Designing an antibody against an ABM domain-containing protein

Our target is an ABM domain-containing protein, and the sequence we have may be just one domain of it. The site we are looking at combines helices, strands and a little of a loop.

Here is the target: MILIVVKFPIKPEYADEWPELSREFTEATRAEPGNKWFDWSRSIEDPNTYVLVEAFDDDAAEAHVTAPHFKQAQQELPKYLQRTPDVINTTVDGDSWSELGEFRVD

And here is the starting antibody Fv, with its heavy and light variable domains: VH: EVQLQQSGPELVKPGASVKISCKASGYDSFFFVMHWVKQSHGKSLEWVGYTFTLGGLTGYNQKFKSKATLTLDNSSRTAYMELRSLTSEDSAVYYCVRQSLRPDDDGLFYWGQGTTLTVSS VL: DIKMTQSPSSMYASLGERVTITCKASQGDPEDSSWFQQKPGKSPKTLIYRLDNLKDGVPSRFSGSGSGQDYSLTISSLEYEDMGIYYCLQLDGLRVTFGAGTKLELK

The site's helical part runs from Ala61 to Gln75, with Asp58 in a loop and Ile2, Ile4, Val87, Asn89 and Thr91 on strands. Numbering is sequential along each chain, not by an antibody scheme, and I label binder residues heavy or light. Nothing here has been tested at the bench: the structures and all effects on binding are predictions.

We begin with heavy Gly55 to Asn, heavy Leu101 to Gln and heavy Asp106 to Gly, the first in CDR-H2 and the others in CDR-H3. The starting antibody cannot be placed reliably on the target, so we have no old contacts to consult. This variant's predicted affinity decreases. Its placement is also uncertain, leaving the drop unexplained, and the start remains the running best.

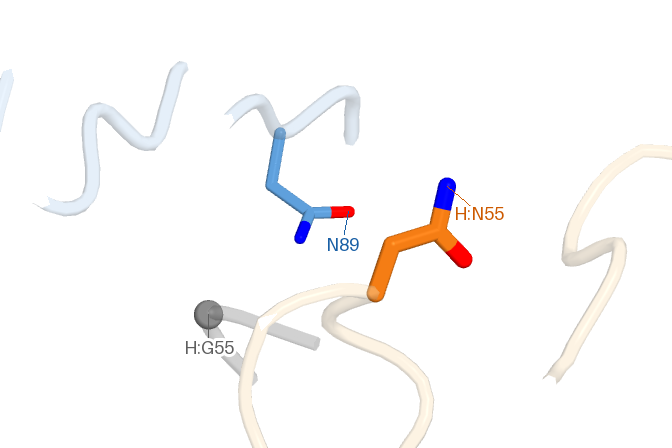
Heavy Gly55 to Asn near target Asn89, with the old binder laid onto the new pose, the old side chain gray, the new one orange and the target blue. Only one of the repeated predictions is pictured each time, with dashes for its possible hydrogen bonds; only those that persist from model to model count as bonds in the text.

Next come heavy Pro103 to His in CDR-H3 and light Gly93 to Lys in CDR-L3, again with no known contacts. Put simply, the pair is predicted to make this binder stick more tightly, and we keep both. A definite pose emerges: heavy His103 rests against target Lys71, Gln74 and Gln75, with a backbone hydrogen bond to Gln74, while light Lys93 meets target Glu62. Polar side chains plausibly suit this polar surface, though we cannot divide the credit.

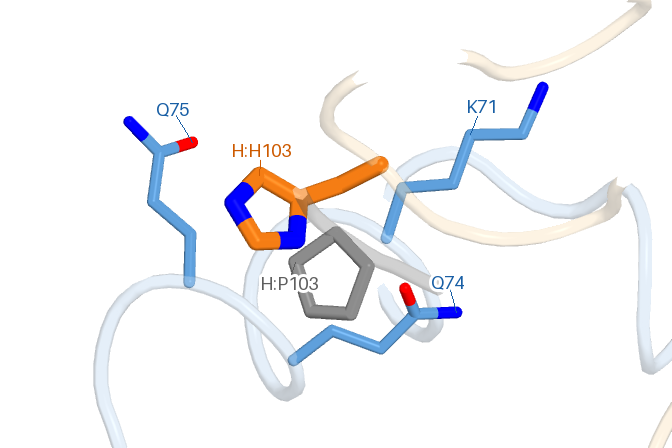
Heavy Pro103 to His, with target Lys71, Gln74 and Gln75.

Now take heavy Phe52 to Leu in CDR-H2, where the ring lies against target Ala61 and Val65. Owing to this edit, the modelled complex strengthens, giving a new running best. Leucine keeps both partners. Heavy Leu54 gains target Val65, light Leu94 gains target Thr66, and heavy Leu57 shifts from target Ile2 to Ala61, although heavy Gly55 loses its backbone hydrogen bond to target Asn89. A smaller hydrophobic residue may let its neighbours settle against the helix.

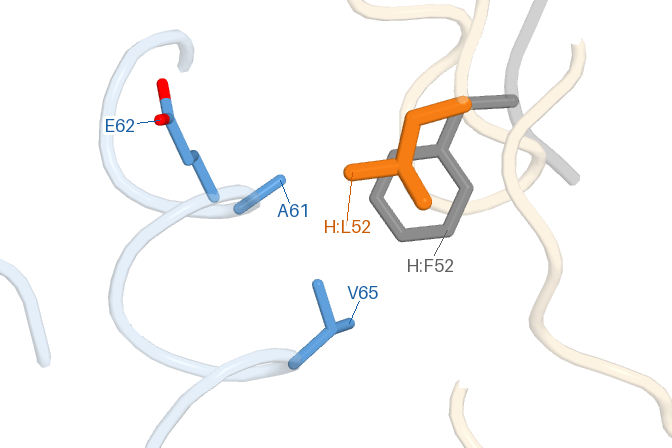
Heavy Phe52 to Leu, with target Ala61, Glu62 and Val65.

The next candidate pairs heavy Phe31 to Ile in CDR-H1 with heavy Arg102 to Gly in CDR-H3. The phenylalanine contacts target Val65 and Phe70, and the arginine only grazes Gln74. Predicted affinity decreases. The new residues keep those contacts, but heavy Leu54 loses target Ile2 and Val65, and heavy His103 loses target Lys71. Either edit might be disturbing how the loops support each other.

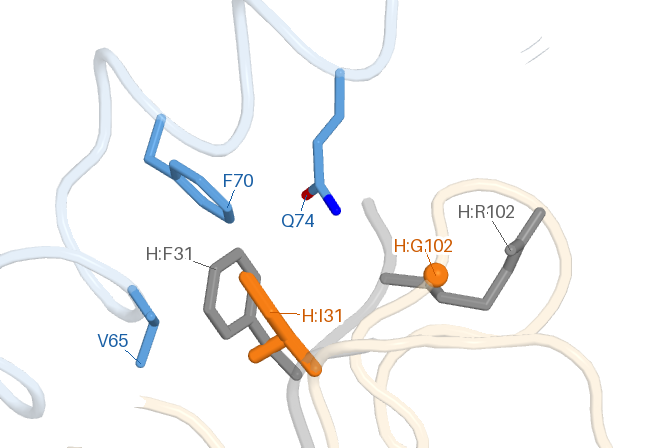
Heavy Phe31 to Ile and heavy Arg102 to Gly, with target Val65, Phe70 and Gln74.

Back in CDR-H2, we have heavy Tyr50 to Lys and heavy Leu52 to Pro. The tyrosine hydrogen-bonds to target Glu62, and the leucine covers Ala61 and Val65. In short, the binder is expected to stick far less tightly. It no longer has a reliable pose. Proline may distort the loop, or lysine may be a poor substitute for the ring despite the negative charge nearby.

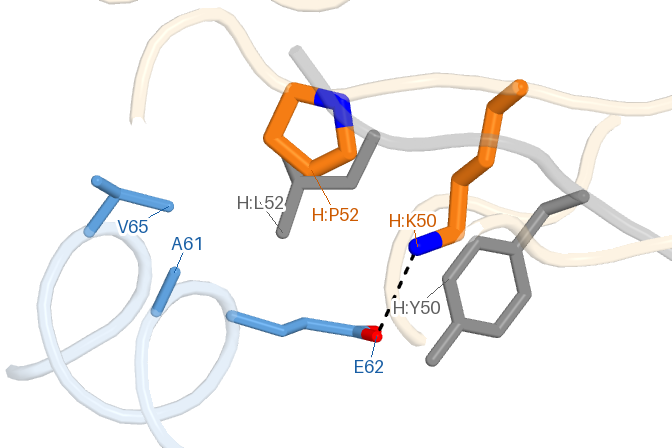
Heavy Leu52 to Pro and heavy Tyr50 to Lys, with target Ala61, Glu62 and Val65.

Consider heavy Leu52 to Phe with heavy Asp106 to Thr. The leucine sits on target Ala61 and Val65, while the aspartate forms a salt bridge with target Lys71. With these edits, the computed complex weakens greatly, and its pose becomes uncertain. This candidate differs from our second, which had a definite pose, only at heavy position 106. That suggests the aspartate helps seat this version of the antibody, perhaps through its charge.

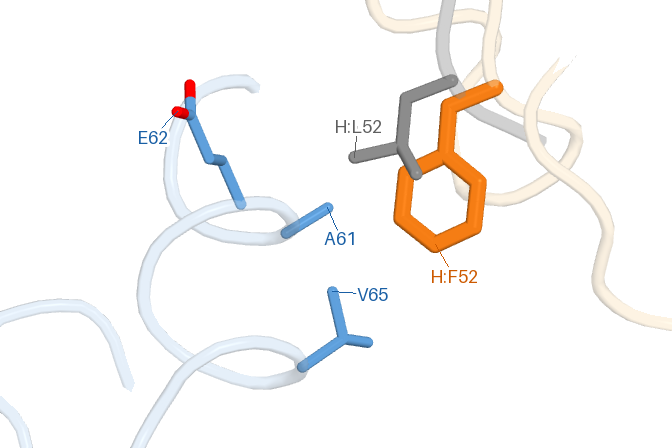
Heavy Leu52 to Phe, with target Ala61, Glu62 and Val65.

We turn to heavy Met34 to Ile in CDR-H1 and heavy Leu57 to Ser in CDR-H2. The methionine has no lasting target contact, and the leucine leans on target Ala61. This variant's predicted affinity increases, so both edits carry forward. Isoleucine stays off the target, and serine just brushes Ile2, Asp58 and Ala61. Heavy Gly55 recovers its bond to target Asn89 and light Lys93 reaches target Thr66, while heavy Tyr50 loses its bond to target Glu62. The benefit may be an indirect reseating of the loops.

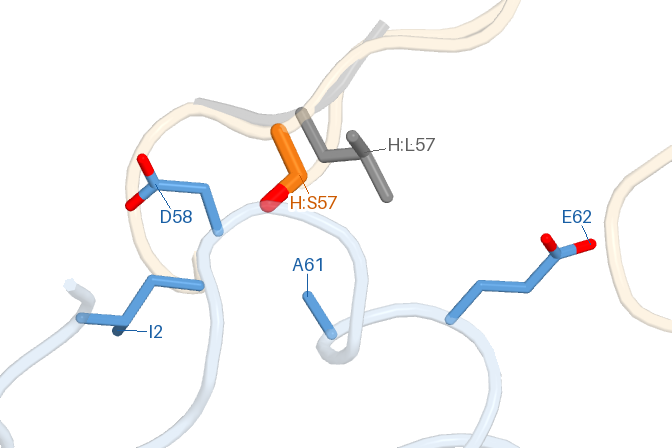
Heavy Leu57 to Ser, with target Ile2, Asp58, Ala61 and Glu62.

What about heavy Phe30 to Ala in CDR-H1 with heavy Thr53 to Ser in CDR-H2? The ring lies on target Val87 and Asn89, and the threonine skims Asn89. Put simply, the binder is predicted to stick about as before, and the running best stands. Alanine scarcely reaches target Val87, and serine still skims Asn89, so the ring appears dispensable.

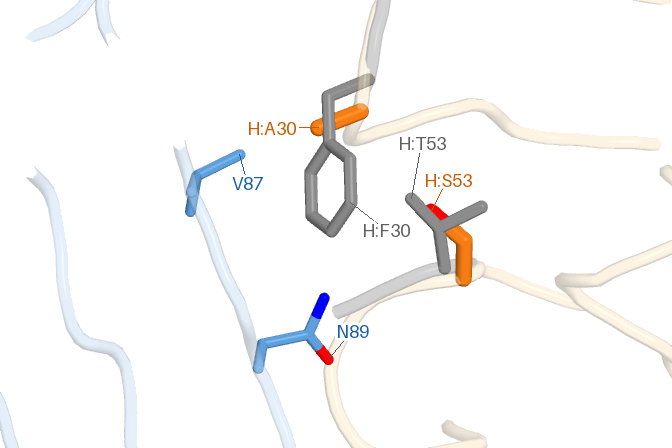
Heavy Phe30 to Ala and heavy Thr53 to Ser, with target Val87 and Asn89.

Heavy Thr53 to Ser appears again, now with heavy Phe32 to Tyr in CDR-H1. The threonine grazes target Asn89, and the phenylalanine has no consistent target partner. With this pair, the modelled complex holds much as before, and neither edit is kept. The new residues add no contacts of their own. Heavy Phe30 picks up target Ile88 and heavy Tyr50 meets target Glu62, perhaps offsetting the loss of the bond between heavy Gly55 and target Asn89.

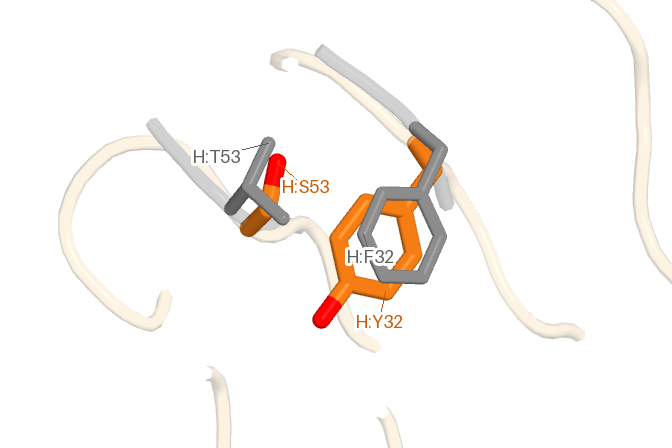
Heavy Thr53 to Ser and heavy Phe32 to Tyr, with no target residue close enough to draw.

In CDR-H3, we try heavy Leu101 to Tyr and heavy Asp106 to Tyr. The leucine touches target Val65 and makes backbone hydrogen bonds to Lys71 and Gln74, and the aspartate pairs with Lys71. Computed affinity decreases. Heavy Tyr101 contacts target Val65 and Phe70 and bonds to the Val65 backbone, while heavy Tyr106 lies along target Lys71 and Gln74. But both the salt bridge and the backbone bond to Lys71 disappear, and the added packing apparently does not compensate.

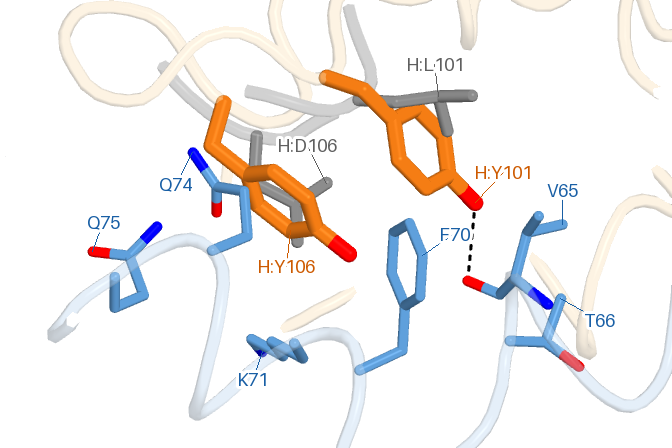
Heavy Leu101 to Tyr and heavy Asp106 to Tyr, with the old binder laid onto the new pose beside target Val65, Phe70, Lys71 and Gln74.

Now a single edit, heavy Gly55 to Glu, at the residue whose backbone bonds to target Asn89. Simply stated, it is expected to make the binder stick far less tightly. That bond goes and glutamate hardly reaches target Thr91, although heavy Tyr50 gains contacts with target Glu62. We saw the same bond lost earlier without an overall cost, so I suspect this spot needs glycine's small size or backbone freedom.

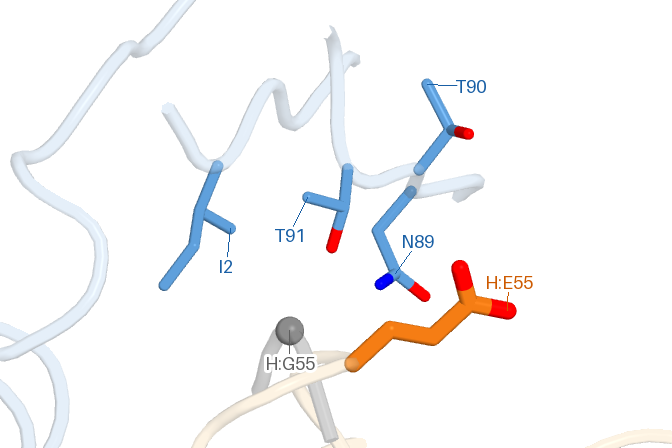
Heavy Gly55 to Glu, with target Ile2, Asn89, Thr90 and Thr91.

The next candidate combines heavy Phe30 to Ala, heavy Phe32 to Tyr and, in CDR-H3, heavy Gly107 to Leu. Only the first of these residues steadily touches the target, at Val87 and Asn89. Owing to the three edits, the predicted complex strengthens, and this becomes the running best. Alanine just grazes Val87, and the other two stay off the target. Heavy Phe31, however, leaves target Phe70 and takes up Val87 and Asn89, perhaps using the vacated space. Heavy Tyr50 regains its bond to target Glu62, while heavy Leu52 loses target Val65 and heavy His103 loses target Gln75. None of the three is tested alone, so the credit belongs to the combination.

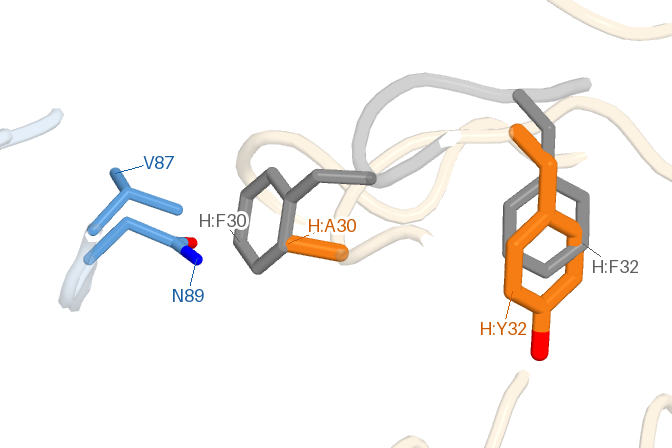
Heavy Phe30 to Ala and heavy Phe32 to Tyr, with target Val87 and Asn89.

Then we have heavy Ser57 to Thr and light Lys93 to Arg. The serine brushes target Asp58 and Ala61, and the lysine rests on target Thr66. Predicted affinity is roughly maintained, and the running best stays. Both replacements reproduce the old contacts, presumably because their chemistry is so similar.

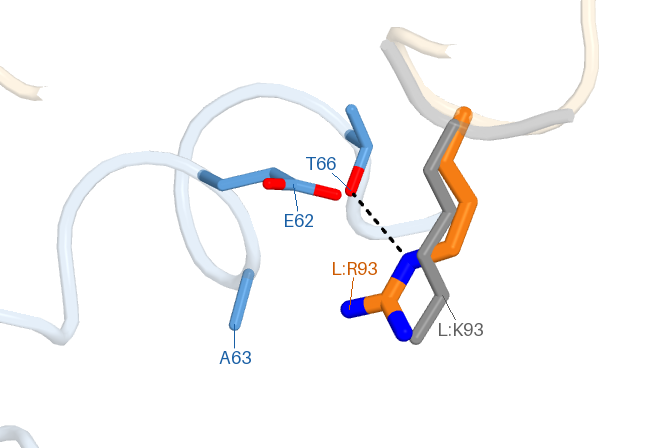
Light Lys93 to Arg, with target Glu62, Ala63 and Thr66.

Here is heavy Leu101 to Tyr on its own. The leucine now contacts target Val65, with a backbone bond to Gln74. Put simply, the edit is predicted to make the binder stick much less tightly. Tyrosine again adds target Phe70 and a bond to the Val65 backbone. Yet heavy His103, while gaining packing against target Gln74, loses its backbone bond there and its contact with Lys71, and heavy Phe31 loses target Asn89. The larger ring seems to make its contacts at its neighbours' expense.

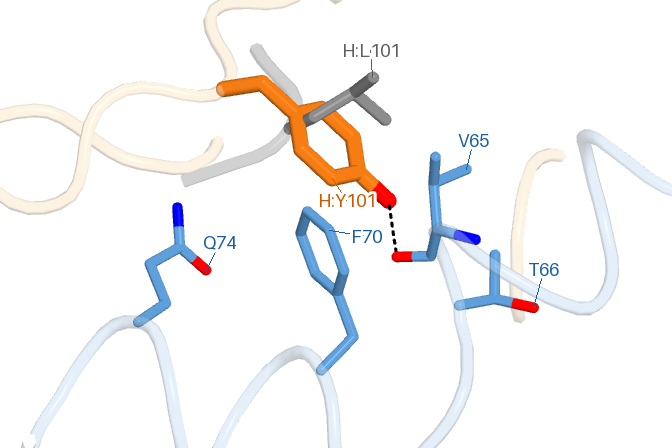
Heavy Leu101 to Tyr, with target Val65, Thr66, Phe70 and Gln74.

Take heavy Tyr50 to Ile with heavy Leu52 to Val. The tyrosine lies against target Glu62 and hydrogen-bonds to it, and the leucine meets Ala61. As a result of these edits, the modelled complex weakens sharply. Both new residues only graze those partners. They are probably too short, and isoleucine has no hydroxyl to offer.

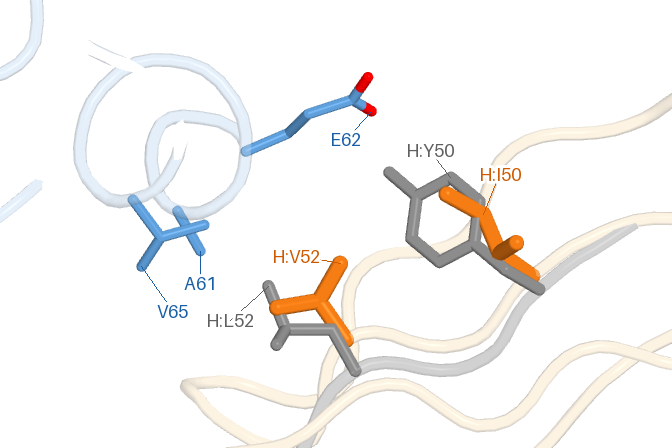
Heavy Leu52 to Val and heavy Tyr50 to Ile, with target Ala61, Glu62 and Val65.

Now consider heavy Leu52 to Thr, heavy Arg102 to His and light Lys93 to Arg. The old residues touch target Ala61, Gln74 (faintly) and Thr66, respectively. This variant's predicted affinity falls steeply. Threonine loses hold of the target, and heavy Leu54 loses target Asn89. Histidine still grazes Gln74, and the new arginine touches Glu62 as well as Thr66. Since light Arg93 was tolerated before, I suspect the lost hydrophobic contact at heavy position 52, though the histidine could contribute.

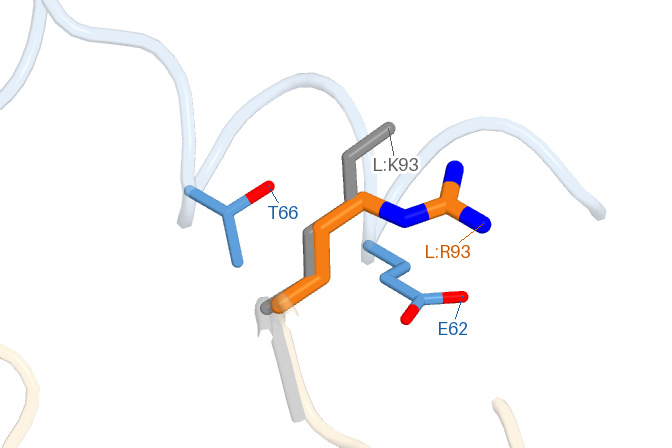
Light Lys93 to Arg, with target Glu62 and Thr66.

The overall best is the twelfth candidate, with a confidently modelled interface and far better predicted binding than the start. It carries heavy Phe30 to Ala, Phe32 to Tyr, Met34 to Ile, Phe52 to Leu, Leu57 to Ser, Pro103 to His and Gly107 to Leu, plus light Gly93 to Lys.

Here is its sequence: VH: EVQLQQSGPELVKPGASVKISCKASGYDSAFYVIHWVKQSHGKSLEWVGYTLTLGGSTGYNQKFKSKATLTLDNSSRTAYMELRSLTSEDSAVYYCVRQSLRHDDDLLFYWGQGTTLTVSS VL: DIKMTQSPSSMYASLGERVTITCKASQGDPEDSSWFQQKPGKSPKTLIYRLDNLKDGVPSRFSGSGSGQDYSLTISSLEYEDMGIYYCLQLDKLRVTFGAGTKLELK

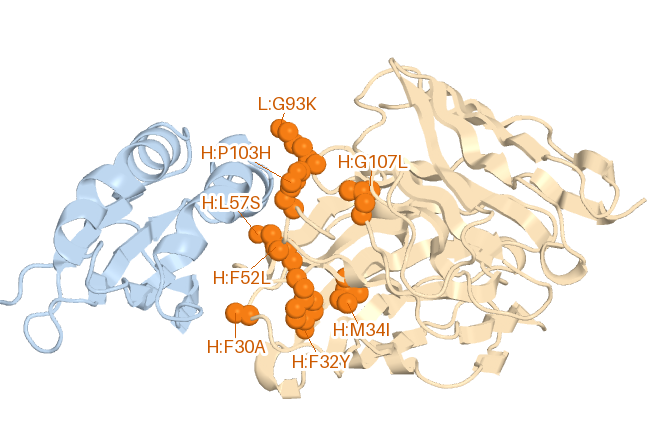
The whole final complex, with the target pale blue, the binder pale orange and the side chains that differ from the start as orange spheres.

So what does this target want? The predictions favor hydrophobic side chains across the strands and the adjoining helix: heavy Phe31 on target Val87 and Asn89, heavy Leu54 on target Ile2, Ile4, Ala61 and Asn89, heavy Leu52 on target Ala61, and heavy Leu101 on target Val65. On the polar helical surface, they favor heavy Tyr50 bonding to target Glu62, heavy His103 against target Lys71, and backbone bonds from heavy positions 101 and 103 to target Gln74. Light Leu94 covers target Glu62 and Thr66, beside a long basic residue, lysine or arginine, at light position 93.

They argue against glutamate in place of heavy Gly55 and tyrosine at heavy position 101, and prefer leucine to phenylalanine at heavy position 52. With less certainty, because the edits came in groups, they also discourage shortening heavy Leu52 or replacing heavy Tyr50, Arg102 or Asp106. Above all, they favor side chains that fit while leaving their neighbours in contact with the target.